# A nanobody against a Vibrio DNA alkylation repair enzyme

The surface this nanobody covers is largely helical, with adjoining loops, and mixes charged side chains with aromatic ones. It belongs to a DNA alkylation repair enzyme from Vibrio, possibly just one domain of it.

Target: MHDWSLEVKQALEPLKNNDNAIFMKAYMRDQYAFYGIQSGPRRDALKTLFSKQHLPKLDELADIVDELWSLPQREYQLVAVDLLIKQKKVLPESFLHHVERWIRQSHGGTQ

Starting nanobody: EVQLVESGGGVVQPGGSLRLSCVASRIDSGGFRMAWYRQTPGNQRDWLATIGIFGAKVYADSVKGRFTVSRDNAKNTVYLQMNSLRPEDTALYYCRDMDNDYWGQGTLVTVSS

The two are predicted to dock like this:
């Protein structure tokens, strides 16, 4: 696993909140695993990794996103989305379709 | 609709090896993120490994270095190579399409002398 992905894992694991994780999992109909980390604390913990000098190189971006996307906790998919937005890099269209499907599924199958 | 069929489970001695297979039932089926889980009685299913959209391989700490996930796209099949098996690895093993949230029926692995 790339060092950047490992640093994300190391930053988020201590923030696990079991009560929030149970609540978030129930809200999403048990379709996703969660650490239970809200967006504010998640982004705060990753602030240094998202700074200009710590962002991953563009030639590593797809592999790092694939690693984060493949971990079971939904917080990692949210980090992958934040990273793609920050880098403003266009990934292969096939990958963007998976991101779009994931976003729609996040709203409970369009409610 | 996708059907996932696991196979390759069985009885093996400690230190032994098994290779599990997961076949998606249709050529247009199966997600790009395919994962392996296992379950012991009275417990939730534990995530073990995922193979991702671009072929990234991620593992749970409990199996890293012993288990290897792989995929053969031509056969629409995902594999779990399990080495250095321990009695604690005894479980019902499932594959999962993480994009579509489909599960297989499971294949039983028993590690016992």
């Amino acid at each position: 696993m790339h060092d950047w992905s490992l640093e994300v894992k190391q930053a988020l694991e201590p923030l696990k909140n079991n009560d929030n994780a149970i609540f978030m999992k129930a809200y999403m109909r048990d379709q996703y695993a969660f650490y239970g980390i809200q967006s504010g604390p998640r982004r705060d913990a990753l602030k240094t990794l998202f700074s200009k000098q710590h962002l991953p190189k563009l030639d590593e971006l797809a592999d790092i996103v694939d690693e984060l996307w493949s971990l079971p906790q939904r917080e990692y998919q949210l980090v992958a989305v934040d990273l793609l937005i920050k880098q403003k890099k266009v990934l292969p269209e096939s990958f963007l379709h998976h991101v779009e499907r994931w976003i729609r599924q996040s709203h409970g199958g369009t409610q | 609709e996708v059907q996932l069929v696991e196979s390759g489970g069985g009885v093996v001695q400690p230190g032994g090896s098994l290779r599990l297979s997961c076949v998606a039932s249709r050529i247009d089926s199966g997600g790009f993120r395919m994962a392996w889980y296992r379950q012991t009685p009275g417990n939730q299913r534990d995530w073990l490994a995922t193979i991702g959209i671009f072929g990234a391989k991620v593992y749970a700490d409990s199996v890293k270095g012993r288990f290897t996930v792989s995929r053969d796209n031509a056969k629409n099949t995902v594999y779990l190579q399990m080495n250095s098996l321990r009695p604690e690895d005894t479980a019902l093993y499932y594959c999962r399409d993480m994009d579509n949230d489909y599960w297989g029926q499971g294949t039983l692995v028993t590690v016992s002398s």

Residues are numbered sequentially along each chain, not by an antibody scheme. All structures are computed, and every verdict rests on a prediction about the interface, not a measured affinity. Each design is built on and compared with the template, the best sequence so far.

## CDR2 beside the target helix

Problem: What follows from changing Ala56 to Lys in the binder's CDR2?

Solution: Predicted affinity decreases sharply. Ala56 rests against target Asp66 and Glu67, and its backbone hydrogen-bonds to Asp66. Lysine might seem to suit these acids, yet no reliable binding arrangement emerges, perhaps for lack of room.

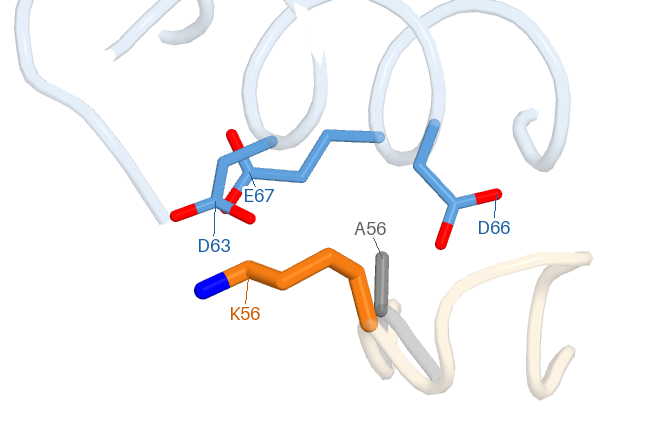
Ala56 to Lys near target Asp63, Asp66 and Glu67, with the old side chain gray, the new one orange and target residues blue. The close-ups each come from a single predicted structure, whose polar contacts are dashed; the text counts only contacts that most of the models share.

Problem: How does Ala56 to His compare?

Solution: It too is computed to be highly unfavorable. The model cannot place the binder with confidence. A ring, like a long chain, probably crowds the spot where alanine meets target Asp66 and Glu67.

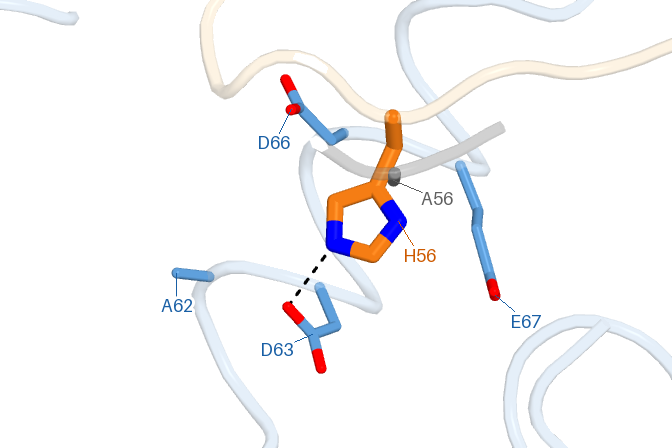
Ala56 to His near target Ala62, Asp63, Asp66 and Glu67.

Problem: What about Ala56 to Gly, together with Asn100 to Gly in CDR3?

Solution: Predicted affinity falls steeply, and the binder's position becomes uncertain. The replacements remove alanine's methyl group and the side chain that hydrogen-bonds to target Arg101. Either loss, or added flexibility, could be responsible.

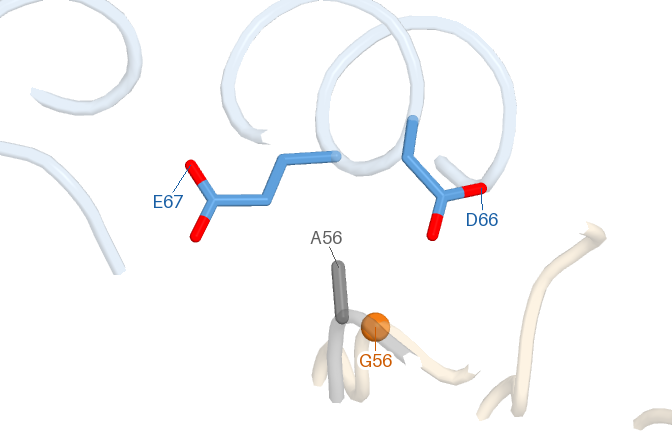
Ala56 to Gly beside target Asp66 and Glu67.

## CDR1 and CDR2 near the target's aromatic residues

Problem: What does Phe32 to Trp do in CDR1?

Solution: Predicted affinity is essentially unchanged, so the template stays. Phe32 lies against target His98, whereas tryptophan finds no lasting partner, and binder Phe54 loses touch with target Ala62. These contacts appear dispensable here.

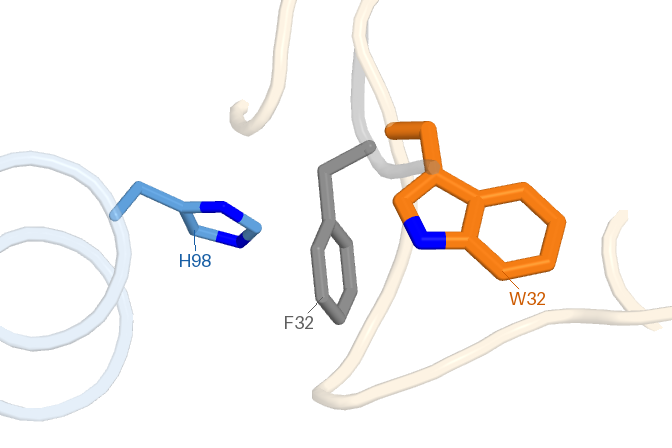
Phe32 to Trp near target His98.

Problem: And Gly52 to Pro, in CDR2?

Solution: The replacement is computed to be strongly unfavorable. Gly52 only grazes target Asp66 and Ser70, yet proline leaves no dependable model of the complex. Glycine may allow a close approach or backbone shape that proline prevents.

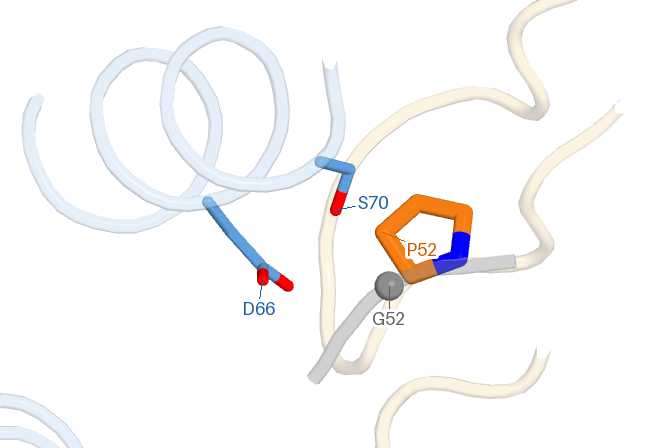
Gly52 to Pro beside target Asp66 and Ser70.

Problem: How does Gly52 to Lys fare alongside Ile53 to Leu?

Solution: There is a large decrease in predicted affinity. In the template, Ile53 meets target Phe95 and His98 while its backbone bonds to Asp66; this design has no trustworthy placement. Losing glycine again is a plausible cause, but leucine may contribute.

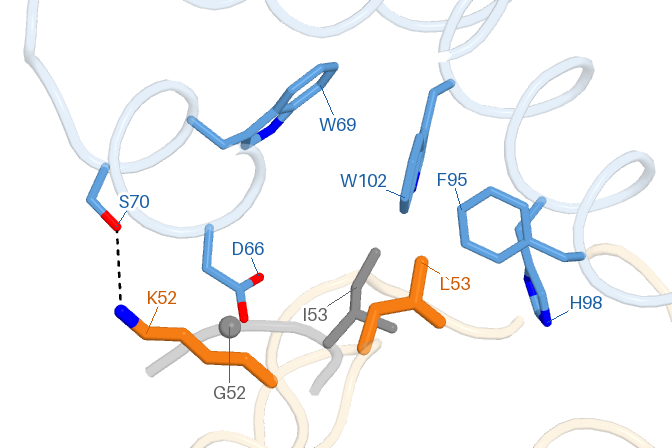
Gly52 to Lys and Ile53 to Leu among target Asp66, Trp69, Ser70, Phe95, His98 and Trp102.

Problem: What happens with Ile53 to Tyr alone?

Solution: Predicted affinity holds about level, and the template is retained. Tyrosine keeps the contacts with target Asp66 and Phe95, gives up His98 and hydrogen-bonds to Ser94. Binder Asn100 loses its bond to target Arg101, so gains and losses may cancel.

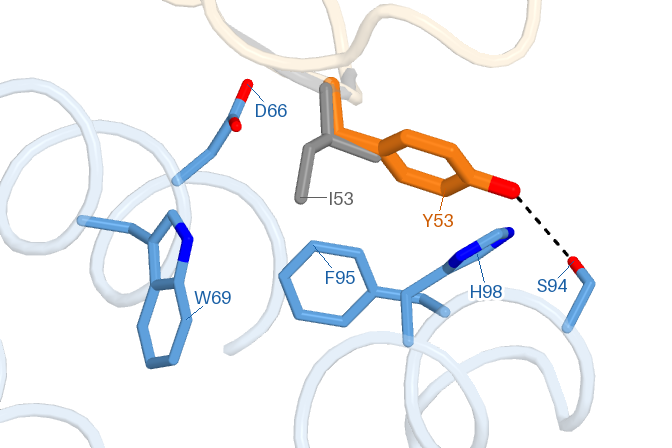
Ile53 to Tyr near target Asp66, Trp69, Ser94, Phe95 and His98.

Problem: What comes of pairing Gly31 to Ile in CDR1 with Phe54 to Leu in CDR2?

Solution: Predicted affinity increases, and this design becomes the template. Gly31 has no stable partner, but the backbone of Ile31 hydrogen-bonds to target His98. Leu54 gives up target Pro92 while keeping Ala62, Phe95 and Asp66, backbone bond included. Isoleucine may steady CDR1, or leucine may fit more easily; the pair does not tell us which.

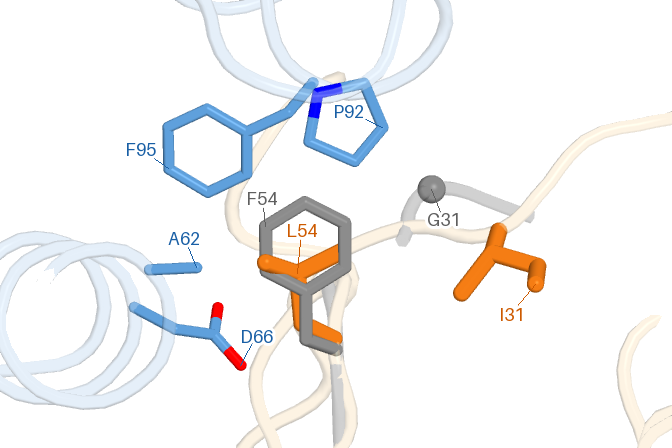
Gly31 to Ile and Phe54 to Leu, with target Ala62, Asp66, Pro92 and Phe95.

## CDR3 and the flanks of the site

Problem: How does the interface respond to Ile53 to Thr with Asp99 to Asn in CDR3?

Solution: The pair is computed to be favorable and is carried forward. The binder shifts. Thr53 keeps the backbone bond to target Asp66, trades Phe95 and His98 for Arg101 and Trp102, and hydrogen-bonds to Gln105. Asp99 bonds to target His98 and Arg101, whereas Asn99 bonds to Gln105. Binder Ile31 and Phe32 leave target His98, and Leu54 moves from Phe95 to His98 and Trp102. Neutral polar groups may suit this position of the binder, though the credit is shared.

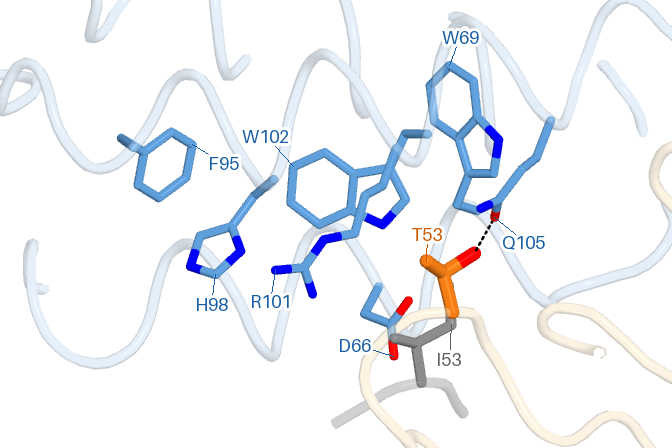
Ile53 to Thr among target Asp66, Trp69, Phe95, His98, Arg101, Trp102 and Gln105.

Problem: What is the effect of Arg96 to Asn in CDR3?

Solution: Predicted affinity hardly moves, and Arg96 stays. Arginine hydrogen-bonds to the backbone of target Gln31, while the shorter asparagine makes no persistent contact. That bond seems to contribute little.

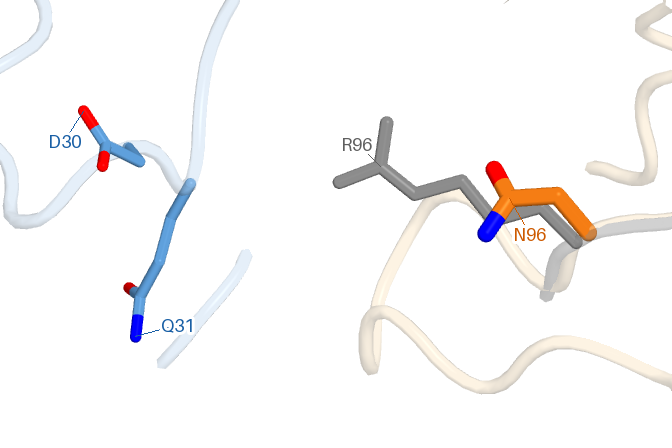
Arg96 to Asn near target Asp30 and Gln31.

Problem: What if CDR2 takes both Gly55 to Asn and Val58 to Arg?

Solution: Predicted affinity drops greatly, with no credible docking. The backbone of Gly55 bonds to target Asp66, and Val58 nestles against Met1, Glu67, Ser70 and Leu71. Asparagine could distort the turn, or arginine could overfill valine's space.

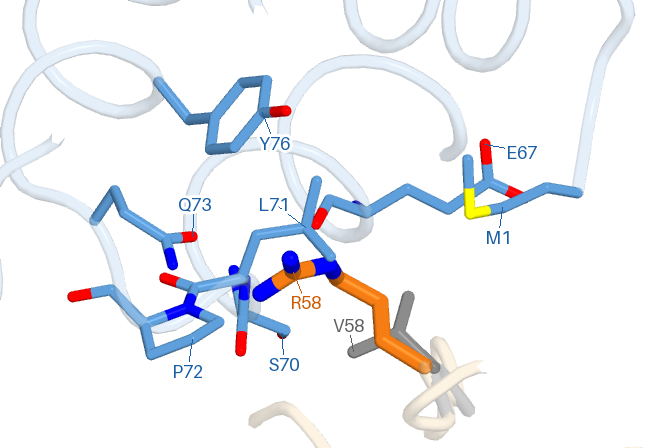
Val58 to Arg, laid onto the template's pose, near target Met1, Glu67, Ser70, Leu71, Pro72, Gln73 and Tyr76.

## CDR1 and CDR2 across the site

Problem: What does Ser29 to Phe bring to CDR1?

Solution: Predicted affinity increases, making this the new template. Neither residue touches the target consistently. However, binder Ile31 and Phe32 now reach target Arg104, and binder Met98 meets target Pro72. The effect is presumably indirect, perhaps through the loop's shape.

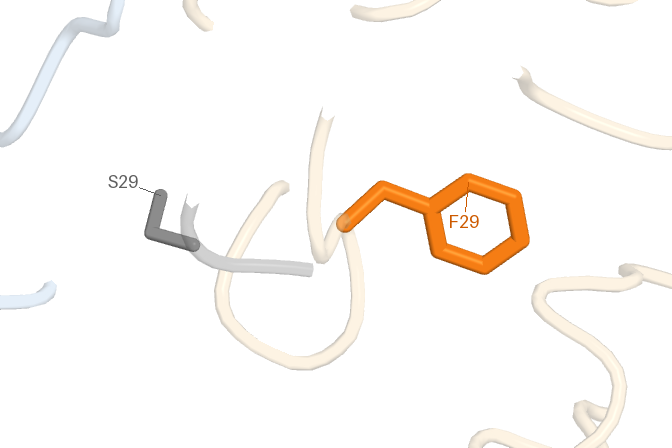
Ser29 to Phe, with the old binder laid onto the new pose and no target residue near enough to draw.

Problem: How do Leu54 to Tyr and Asn99 to Ser work out together?

Solution: They are computed to be unfavorable. Tyr54 loses target Ala62 but hydrogen-bonds to His98 and Arg101. Ser99 still bonds to Gln105 but lacks asparagine's bond to the Arg104 backbone. Binder Ile31 and Thr53 gain bonds to Gln105, yet Ile31 and Phe32 leave Arg104, and Phe32 leaves Gln105. The new hydrogen bonds apparently fail to repay these losses.

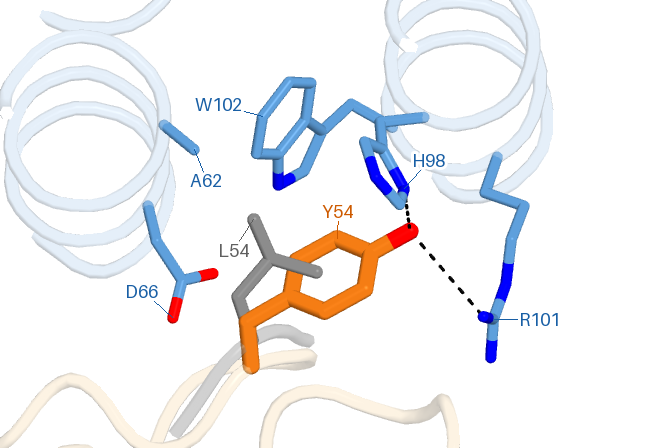
Leu54 to Tyr among target Ala62, Asp66, His98, Arg101 and Trp102.

Problem: What about Phe32 to Asn combined with Leu54 to Phe?

Solution: Predicted affinity decreases. Phe32 spreads over target Arg104, Gln105 and Ser106, whereas asparagine merely brushes Gln105. Phe54 trades target Ala62 for Phe95. Binder Ile31 and Asn99 also lose Arg104, and Thr53 loses Arg101. A weakened hold on this target loop is a likely cause, but either replacement could produce it.

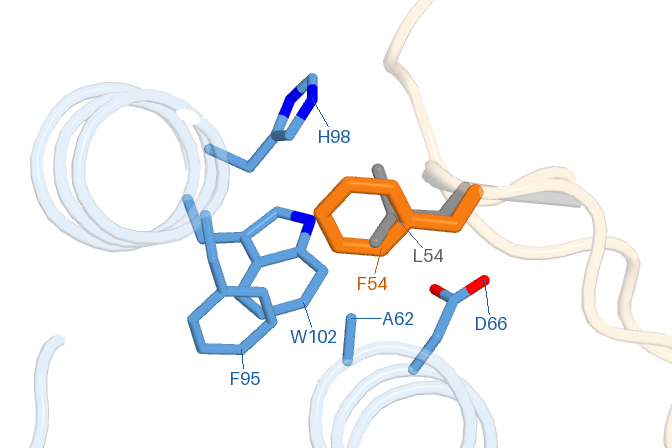
Leu54 to Phe among target Ala62, Asp66, Phe95, His98 and Trp102.

Problem: What happens with Thr53 to Ile, restoring the starting residue?

Solution: The reversal is computed to be unfavorable. Isoleucine keeps target Asp66, Arg101 and Trp102, even adding a backbone bond to Arg101. Elsewhere, binder Phe32 loses target Gln105 and Met98 loses Pro72. This single replacement supports threonine in the present template, possibly because its smaller size lets other loops settle.

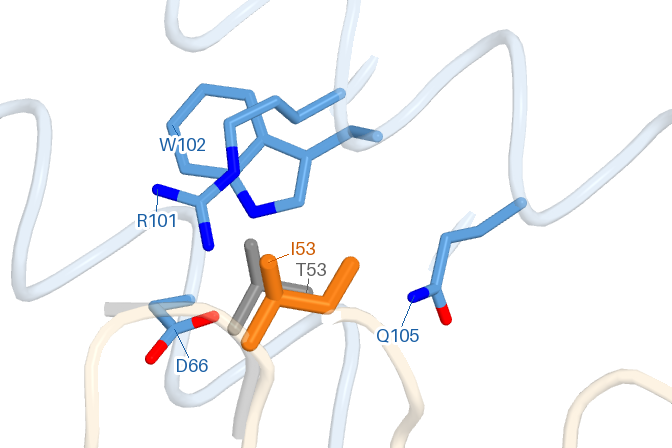
Thr53 to Ile near target Asp66, Arg101, Trp102 and Gln105.

Problem: What follows from Gly52 to Leu with Val58 to Pro?

Solution: Predicted affinity decreases dramatically, and no convincing complex is modelled. Leucine adds bulk where glycine skims target Asp66 and Ser70. Proline replaces the valine lying against Glu67, Ser70 and Leu71, and restricts the backbone. Either could disrupt CDR2.

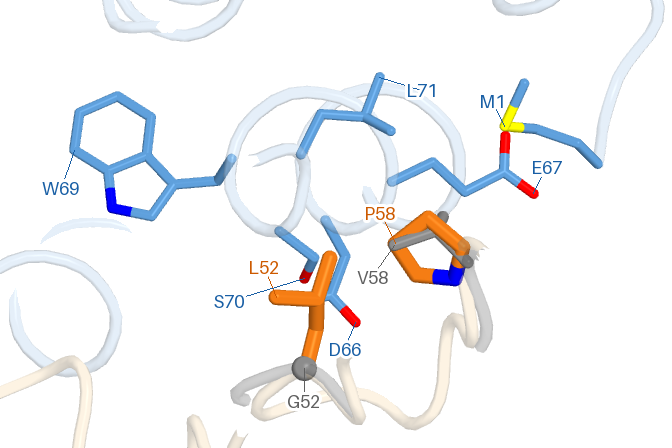
Gly52 to Leu and Val58 to Pro, laid onto the template's pose, near target Met1, Asp66, Glu67, Trp69, Ser70 and Leu71.

## The whole interface

The best design carries Ser29 to Phe, Gly31 to Ile, Ile53 to Thr, Phe54 to Leu and Asp99 to Asn. Its interface is modelled with confidence, and its predicted affinity is far above the starting nanobody's.

Final nanobody: EVQLVESGGGVVQPGGSLRLSCVASRIDFGIFRMAWYRQTPGNQRDWLATIGTLGAKVYADSVKGRFTVSRDNAKNTVYLQMNSLRPEDTALYYCRDMNNDYWGQGTLVTVSS

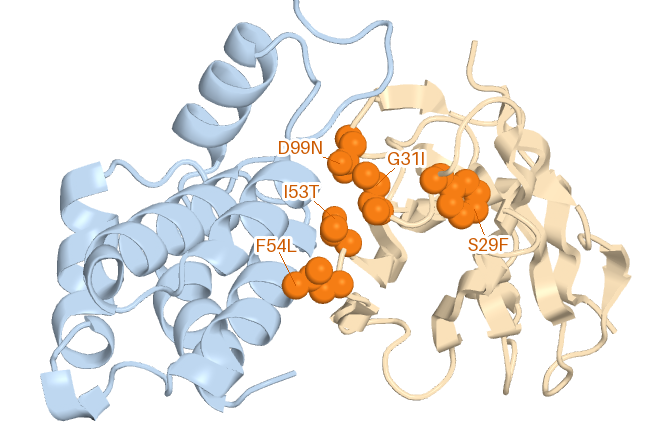
The final complex, with the target pale blue, the binder pale orange and side chains that differ from the start as orange spheres.

The predictions favor a compact CDR2 whose backbone, from positions 53 to 56, hydrogen-bonds to target Asp66. They favor keeping Gly52 and Ala56, and probably Gly55 and Val58, which are changed only in pairs. Small, polar Thr53 suits target Arg101 and Trp102, while aliphatic Leu54 spans Ala62, His98 and Trp102.

Against the target loop from Arg104 to Ser106, the favored design sets hydrophobic Ile31 and Phe32 and the neutral amides of Asn99 and Asn100, with Phe29 helping indirectly. Binder Arg33, Trp47, Thr50 and Asp61 meet target Trp69, Pro72, Ser70 and Lys9, respectively, though their importance is untested.

The predictions argue against bulk at binder positions 52 and 56, proline at 52 and, less certainly, aromatic rings at 54. Here, a complementary charge or an extra hydrogen bond appears to count for less than a close fit.